# Fitting a minibinder to a bacterial thioesterase domain

How can a small protein grip a surface that mixes exposed strand backbone, greasy side chains and charges of both signs? Each asks for different chemistry, and any polar group that gets buried needs a partner to replace its water. That is the problem posed by this site on a bacterial thioesterase domain-containing protein.

Target sequence: MNLQKMTGLELLRAVVAGQLSPSAMARTVPMTFVDVDFGRVKITARADERHLNPMGGVHGGFAATVLDSVTGCAVHSTLEAGVGYGTIDLQVKMLRPVPRDQELVAEGSTVHVSRNIATSEGTLKSADGKLLATATATCFLKKP

Starting binder, 71 residues: MRASARATLLDDDGEEVMRLRASPDSFTPKVSGKVDGDVAREFLRLAREEAEQNADFTFVVDAKGRLRRVR

Structure prediction before any mutation:
Amino acid sequence: MNLQKMTGLELLRAVVAGQLSPSAMARTVPMTFVDVDFGRVKITARADERHLNPMGGVHGGFAATVLDSVTGCAVHSTLEAGVGYGTIDLQVKMLRPVPRDQELVAEGSTVHVSRNIATSEGTLKSADGKLLATATATCFLKKP
Amino acid sequence: MRASARATLLDDDGEEVMRLRASPDSFTPKVSGKVDGDVAREFLRLAREEAEQNADFTFVVDAKGRLRRVR
């Protein structure tokens, strides 16, 4: 498998298929890539005792990490082989407490791609479909 | 003034699977169904070729992944 010749969509689909390992962050903040299309990513996530704040609620950083992943990967899924990206702005709105020990669903969608800049948005929802958090992201694009 | 094309991609059943607004160096995608990566890239390439005309057009993707303009 020649990673340098794979588009972002091909790379992410290989992760969904179990042919490439996801990032180490996906073990620390448990996330699973379940579906990828051109400009759209779906992942699942689950919070556990490691992600709690001192009061016992799920830390806002959990939601932010999940939303960073899904918004960045949505952009990545539109990029040609060898084009890199980096998130330069991530804005997260925390709308409801994140429940622990249940499957959560995050979706990212690319909004716009230009020569050097891409934007995307994301949602994080509970198993019963309640909106827990939203995000917008701006990514810088690096051509090889 | 930048020109752009608006393009719609349908599957063989006539269901919209993707939309693009595209210019020579940027695009705004909206995916509503499953689309193969090679098809999506070709669709974007075609939409960019038409961007100078500010065209609004529609393609159908067949079972073999071939794009055909219908509007």
């Amino acid at each position: 498998m020649n990673l340098q010749k794979m588009t972002g969509l091909e790379l992410l689909r290989a992760v969904v298929a179990g042919q490439l390992s996801p990032s180490a962050m996906a073990r620390t903040v448990p996330m699973t890539f379940v579906d990828v299309d051109f400009g759209r990513v779906k992942i699942t996530a689950r919070a556990d005792e490691r992600h709690l704040n001192p009061m016992g609620g799920v830390h806002g950083g959990f939601a932010a990490t999940v939303l960073d992943s899904v918004t960045g990967c949505a952009v990545h899924s539109t990029l040609e082989a060898g084009v890199g990206y980096g998130t330069i702005d991530l804005q997260v709105k925390m709308l409801r407490p994140v429940p622990r020990d249940q499957e959560l669903v995050a979706e990212g969608s690319t909004v716009h791609v230009s020569r050097n800049i891409a934007t995307s948005e994301g949602t994080l929802k509970s198993a019963d479909g309640k909106l827990l958090a939203t995000a917008t992201a701006t990514c810088f694009l690096k051509k090889p | 003034m930048r020109a752009s094309a608006r393009a719609t991609l349908l599957d063989d059943d006539g269901e919209e699977v993707m939309r693009l607004r595209a210019s020579p160096d940027s695009f705004t995608p909206k995916v509503s169904g499953k689309v193969d990566g090679d098809v999506a890239r070709e669709f974007l390439r075609l939409a960019r070729e038409e961007a100078e005309q500010n065209a609004d057009f529609t393609f159908v993707v067949d079972a073999k992944g071939r794009l055909r303009r219908v509007r």

All structures and binding changes here come from a computer model judging predicted interfaces, with nothing measured. Each mutant is made from, and compared with, the best design so far.

## F27Y

Q: What happens when the binder's third strand takes F27Y?

A: Predicted affinity is about unchanged. Tyrosine keeps phenylalanine's packing on target F38 and V113 and its backbone hydrogen bond with V113, but stops packing on T78. The added hydroxyl finds no partner, and F27 stays.

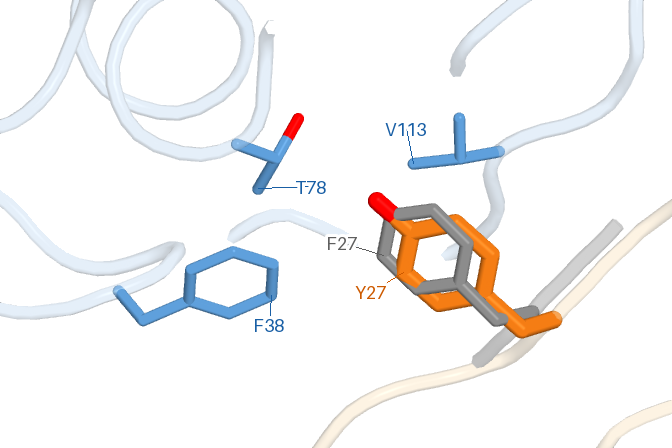
F27Y beside target F38, T78 and V113, with the old side chain gray, the new one orange and target residues blue. The close-ups each come from a single predicted structure, whose polar contacts are dashed; the text follows the consensus of the predictions, so the two can differ.

## G33S, V35I and L44I

Q: How do loop mutations G33S and V35I fare with L44I in the first helix?

A: The prediction is level, so none is kept. Binder S33 grazes target R40 instead of D37, I35 retains the backbone hydrogen bond to R13, and I44 packs on F38, which leucine hardly reached. Meanwhile, binder P29 leaves target F38 and V31 shifts from D37 to R40.

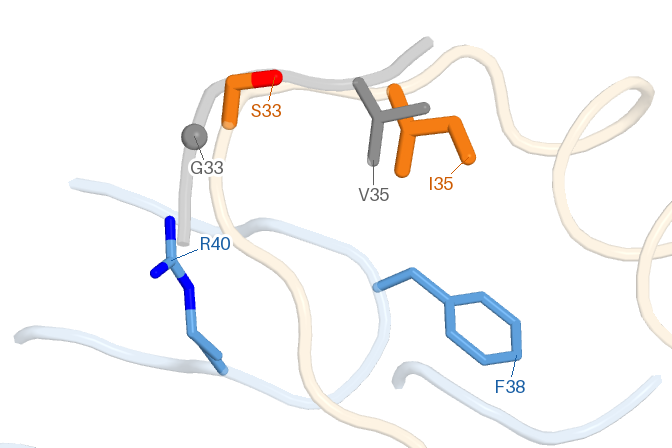
V35I and G33S, with target F38 and R40.

## K34R, G37L and A40S

Q: What about K34R in the loop, with G37L and A40S in the first helix?

A: This mutant comes out behind in the prediction and is dropped. Originally, binder K34 forms salt bridges with target D35 and D37, G37 skims L9 and R13, and A40 packs on F38. The mutant has no reliable placement, and no single mutation can be blamed.

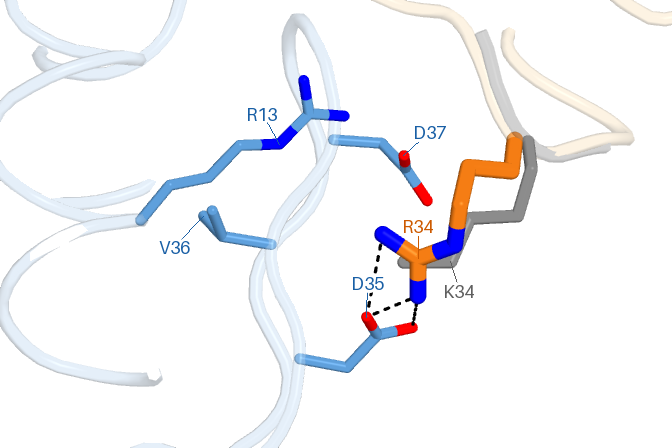
K34R, with target R13, D35, V36 and D37.

## L44I

Q: What does L44I do alone?

A: Predicted affinity holds steady, and L44 stays. Isoleucine packs on target F38 and binder V31 moves from D37 to R40, but binder F27 loses T78 and P29 loses F38. The branched side chain seems to redistribute packing without improving it.

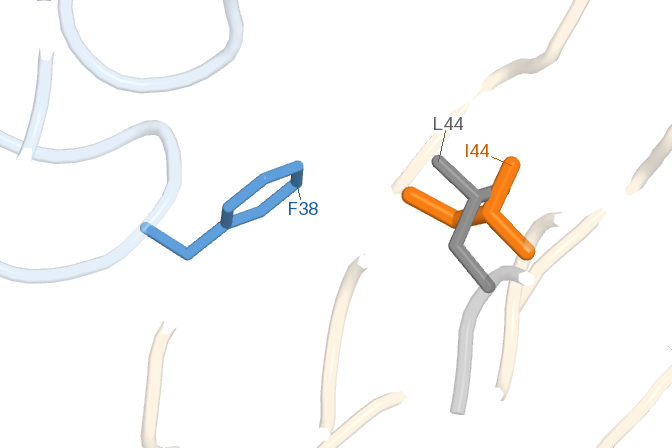
L44I beside target F38.

## V35Y

Q: How does the binder's loop respond to V35Y?

A: Predicted affinity decreases, and valine stays. Its backbone hydrogen bonds to target R13, whereas the tyrosine mutant cannot be placed with confidence. Since isoleucine preserved that bond, the larger ring may be too bulky here.

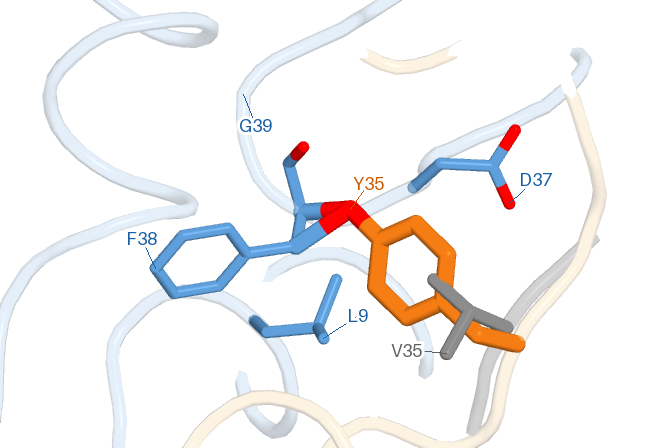
V35Y, with target L9, D37, F38 and G39.

## G33E, V35I and L44I

Q: And if G33E accompanies V35I and L44I?

A: The prediction hardly moves, and all are set aside. Binder E33 has no lasting contact, I35 keeps the backbone bond to target R13, and I44 packs on F38. Binder P29 and V31 lose their packing on F38 and D37 respectively, perhaps offsetting that gain.

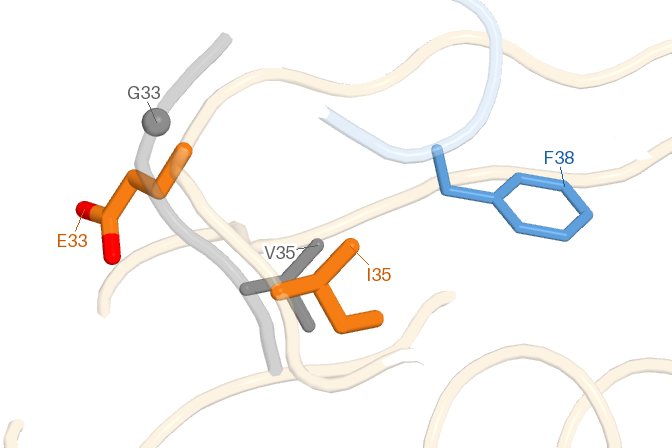
V35I and G33E, with target F38.

## M18L

Q: What follows from M18L in the binder's second strand?

A: It comes out ahead in the prediction and becomes the best design so far. Both side chains pack on target F38, so the contacts don't explain the gain. Leucine, being less flexible, may give up less freedom when settling against the ring.

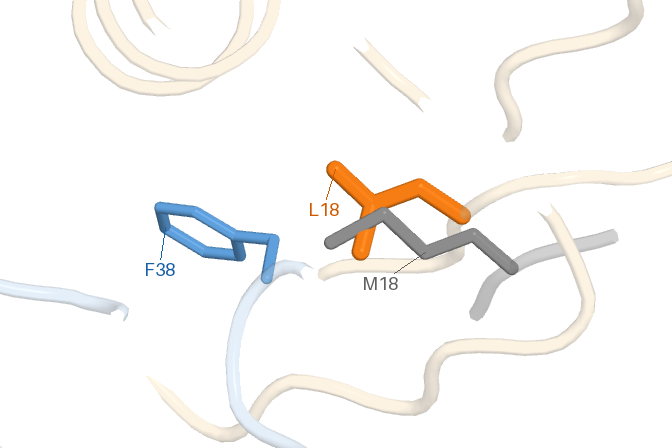
M18L beside target F38.

## A40S

Q: What is the effect of A40S alone in the first helix?

A: Predicted affinity decreases sharply, and alanine stays. Its methyl group packs on target F38, while the serine mutant has no dependable pose. A hydroxyl is probably costly in this nonpolar spot, which could also account for the earlier result with K34R and G37L.

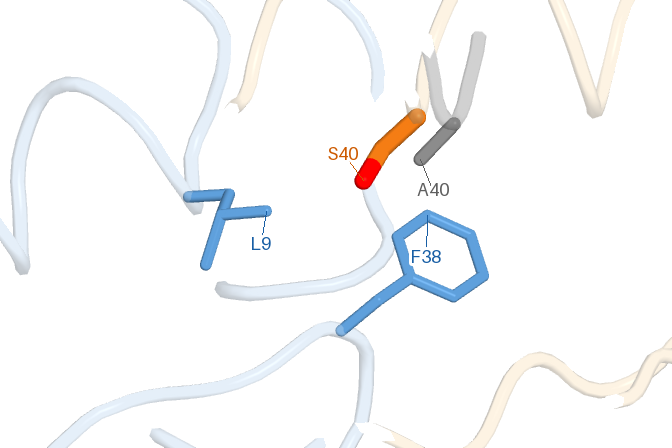
A40S laid onto the earlier design's pose, with target L9 and F38.

## K34R

Q: How does K34R fare by itself?

A: It ties in the prediction, so lysine stays. Arginine keeps the salt bridge with target D35, loses the bridge and packing with D37, and packs on R13. Both side chains sit near R13's like charge.

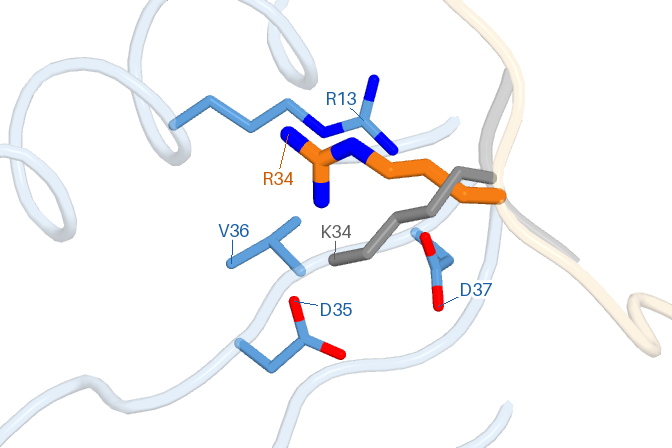
K34R, with target R13, D35, V36 and D37.

## R41H

Q: What does R41H do in the first helix?

A: Predicted affinity increases greatly, and the mutation is carried forward. Arginine packs only on target T7 in the best design so far. Histidine adds packing on F38, L79 and E80 and hydrogen bonds to the L79 backbone. Its compact, polar ring appears to fit between these target loops.

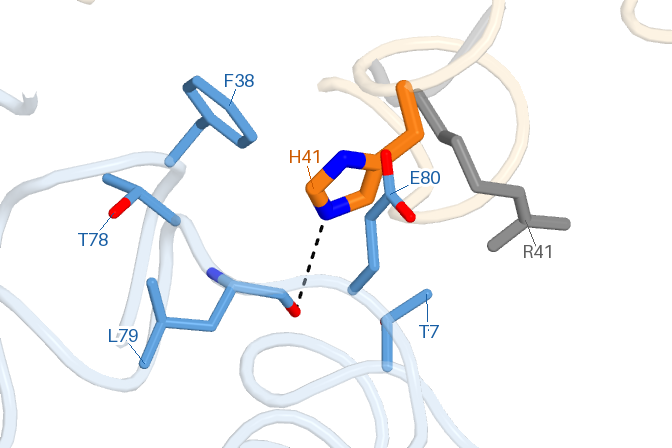
R41H, with target T7, F38, T78, L79 and E80.

## L44V

Q: What if the same helix takes L44V?

A: Predicted affinity is much the same, and L44 remains. Valine packs on target F38, where leucine now has no steady contact. Binder T28 and K34 also gain hydrogen bonds to the backbones of target V111 and V36. Extra contacts evidently need not improve a prediction.

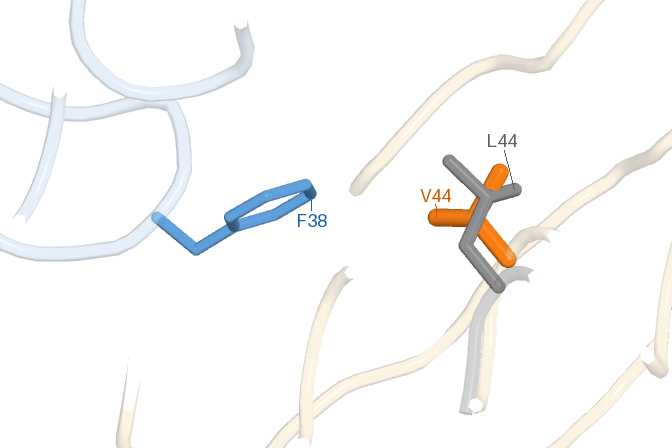
L44V beside target F38.

## P29M

Q: How does P29M play out in the third strand?

A: The mutant falls far behind in the prediction and is discarded. Methionine keeps proline's packing on target F38 and T110, adding G39 and a backbone bond with V111. Binder T28 trades its hydrogen bond to H112 for packing, F27 gains a backbone bond to H112, and V31 leaves D37. Proline's rigidity may hold the strand in a more favorable shape.

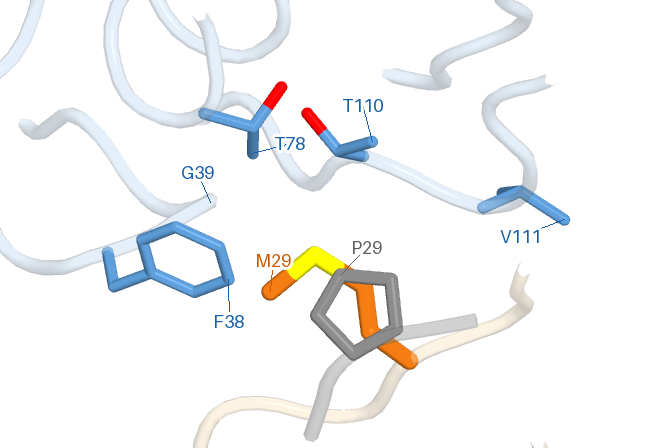
P29M, with target F38, G39, T78, T110 and V111.

## T28S, D38K and K64R

Q: What comes of combining T28S in the third strand, D38K in the first helix and K64R in a loop?

A: Predicted affinity increases, and all three are kept. Binder S28 retains the hydrogen bond to target H112 and adds one to the V111 backbone. Binder K38 replaces likely repulsion from E10 with a salt bridge and bonds to the K5 backbone. Position 64 makes no steady contact either way. Binder H41 gains a bond to the T78 backbone, though D36 now lies near E10's like charge. Credit cannot be divided among the mutations.

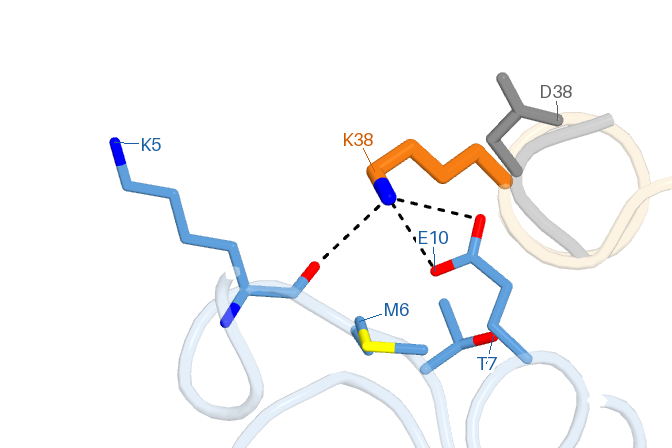
D38K, with target K5, M6, T7 and E10.

## K34Y

Q: What changes with K34Y in the loop?

A: The prediction shows no real difference, and K34 stays. Tyrosine packs on target R13, giving up the salt bridges with D35 and D37. Relief from repulsion by R13 may balance that loss.

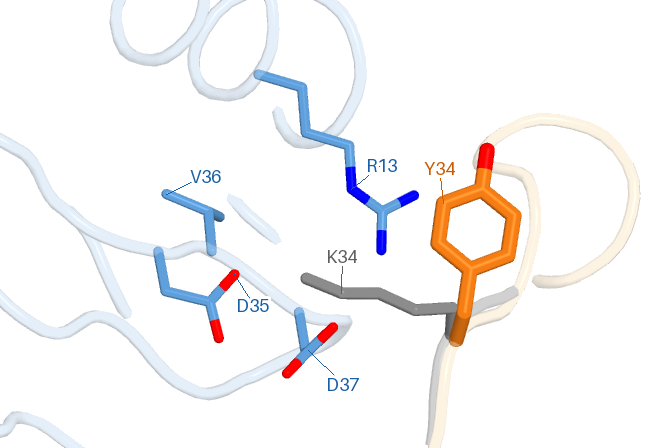
K34Y, with target R13, D35, V36 and D37.

## S32Q

Q: How does S32Q, in the same loop, compare?

A: It draws level in the prediction and is not kept. Neither polar side chain touches the target consistently, suggesting that both mostly face water.

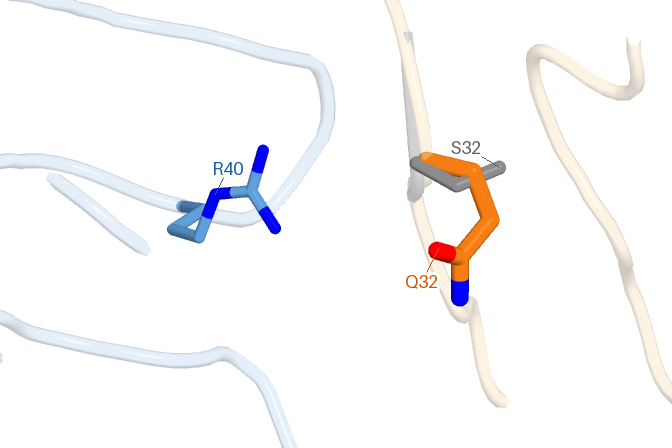
S32Q, with target R40.

## G33A

Q: And G33A, next door?

A: Predicted affinity stays about the same, so glycine remains. Both residues only brush target D37, and binder K34 stops packing on it. The added methyl seems to have little to grip.

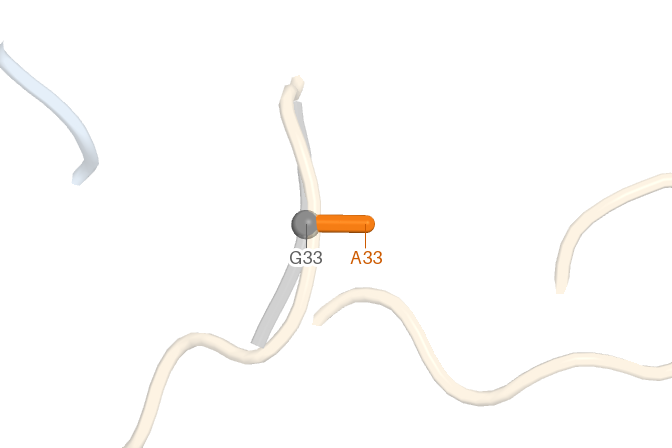
G33A, with no target residue close enough to draw.

## L20N

Q: What happens with L20N in the second strand?

A: Predicted affinity drops steeply, and leucine stays. It only grazes target F38, and asparagine has no steady contact. Binder L44 gains packing on F38, but S28 loses its bond to the V111 backbone and P29 leaves T110. Leucine may be a nonpolar support for the neighboring binding strand.

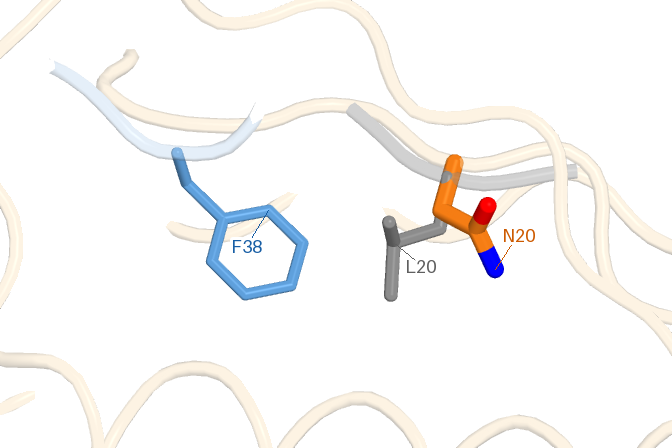
L20N, with target F38.

## K38F

Q: What does K38F do in the first helix?

A: It comes out neither ahead nor behind in the prediction, and lysine stays. Phenylalanine swaps the salt bridge with target E10 and the bond to the K5 backbone for packing on T7 and E10. Binder K34 gains a bond to the target's V36 backbone. Packing can apparently stand in for charge pairing here.

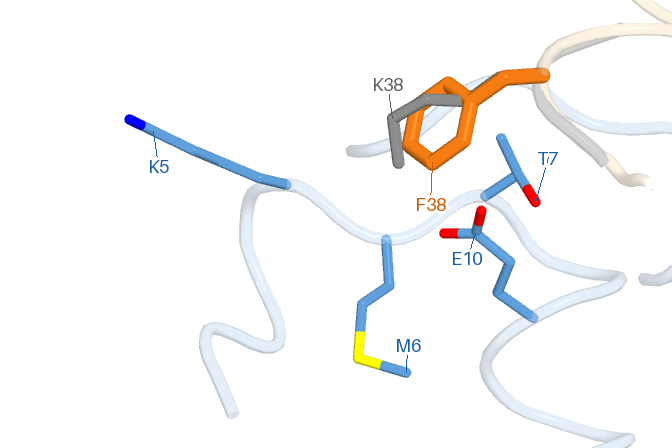
K38F, with target K5, M6, T7 and E10.

## F27Y

Q: How does F27Y fare in the present background?

A: It comes out ahead in the prediction and is kept. Tyrosine preserves packing on target F38 and V113 and the backbone bond with V113. Packing on T78 and a backbone bond to H112 go, but a hydrogen bond to the T78 backbone appears. The earlier F27Y mutant lacked this bond, so intervening mutations may have brought the hydroxyl within reach.

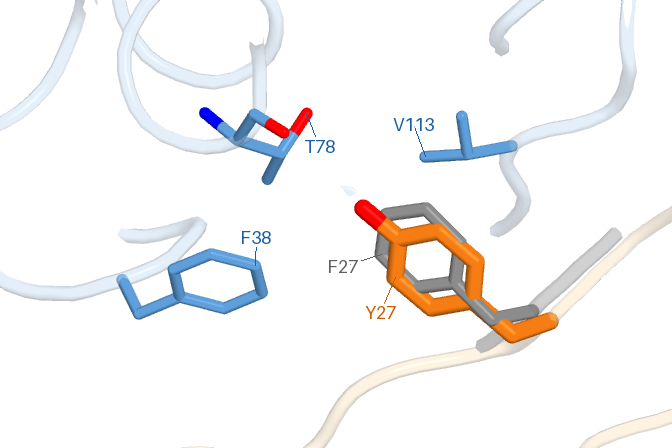
F27Y, with target F38, T78 and V113.

## What this target wants

The best design overall carries M18L, F27Y, T28S, D38K, R41H and K64R. Its interface is confidently modelled, and its predicted affinity is far above the start's.

Final sequence: MRASARATLLDDDGEEVLRLRASPDSYSPKVSGKVDGKVAHEFLRLAREEAEQNADFTFVVDARGRLRRVR

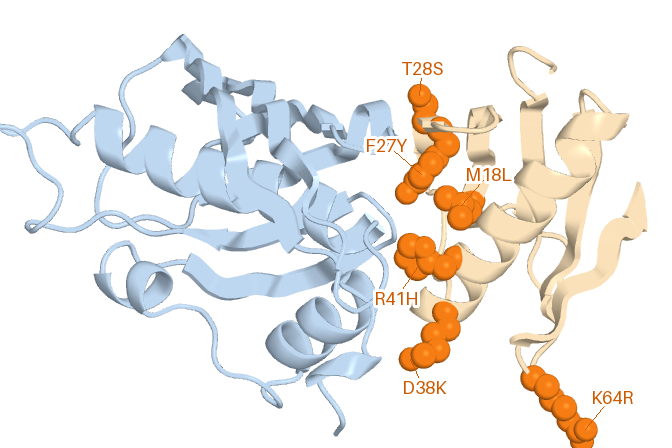
The final complex, target pale blue and binder pale orange, with side chains that differ from the start as orange spheres.

The predictions favor surrounding target F38 with binder L18, Y27, P29, V31, A40 and H41. They prefer leucine at 18, rigid proline at 29, small nonpolar alanine at 40 and supporting leucine at 20.

Backbone bonds from binder D25 and Y27 to target R115 and V113 align the chains, while S28 bonds to V111 and H112. Polar rings at 27 and 41 are favored when they can reach the target's T78 and L79 backbone. Near target E10, lysine and phenylalanine serve equally at binder position 38. Binder positions 32 to 34 and 44 offer little gain from the substitutions tried.

The predictions argue against polar replacements at binder 20 or 40, methionine at 29 and a bulky ring at 35, even when, as with methionine, new contacts appear.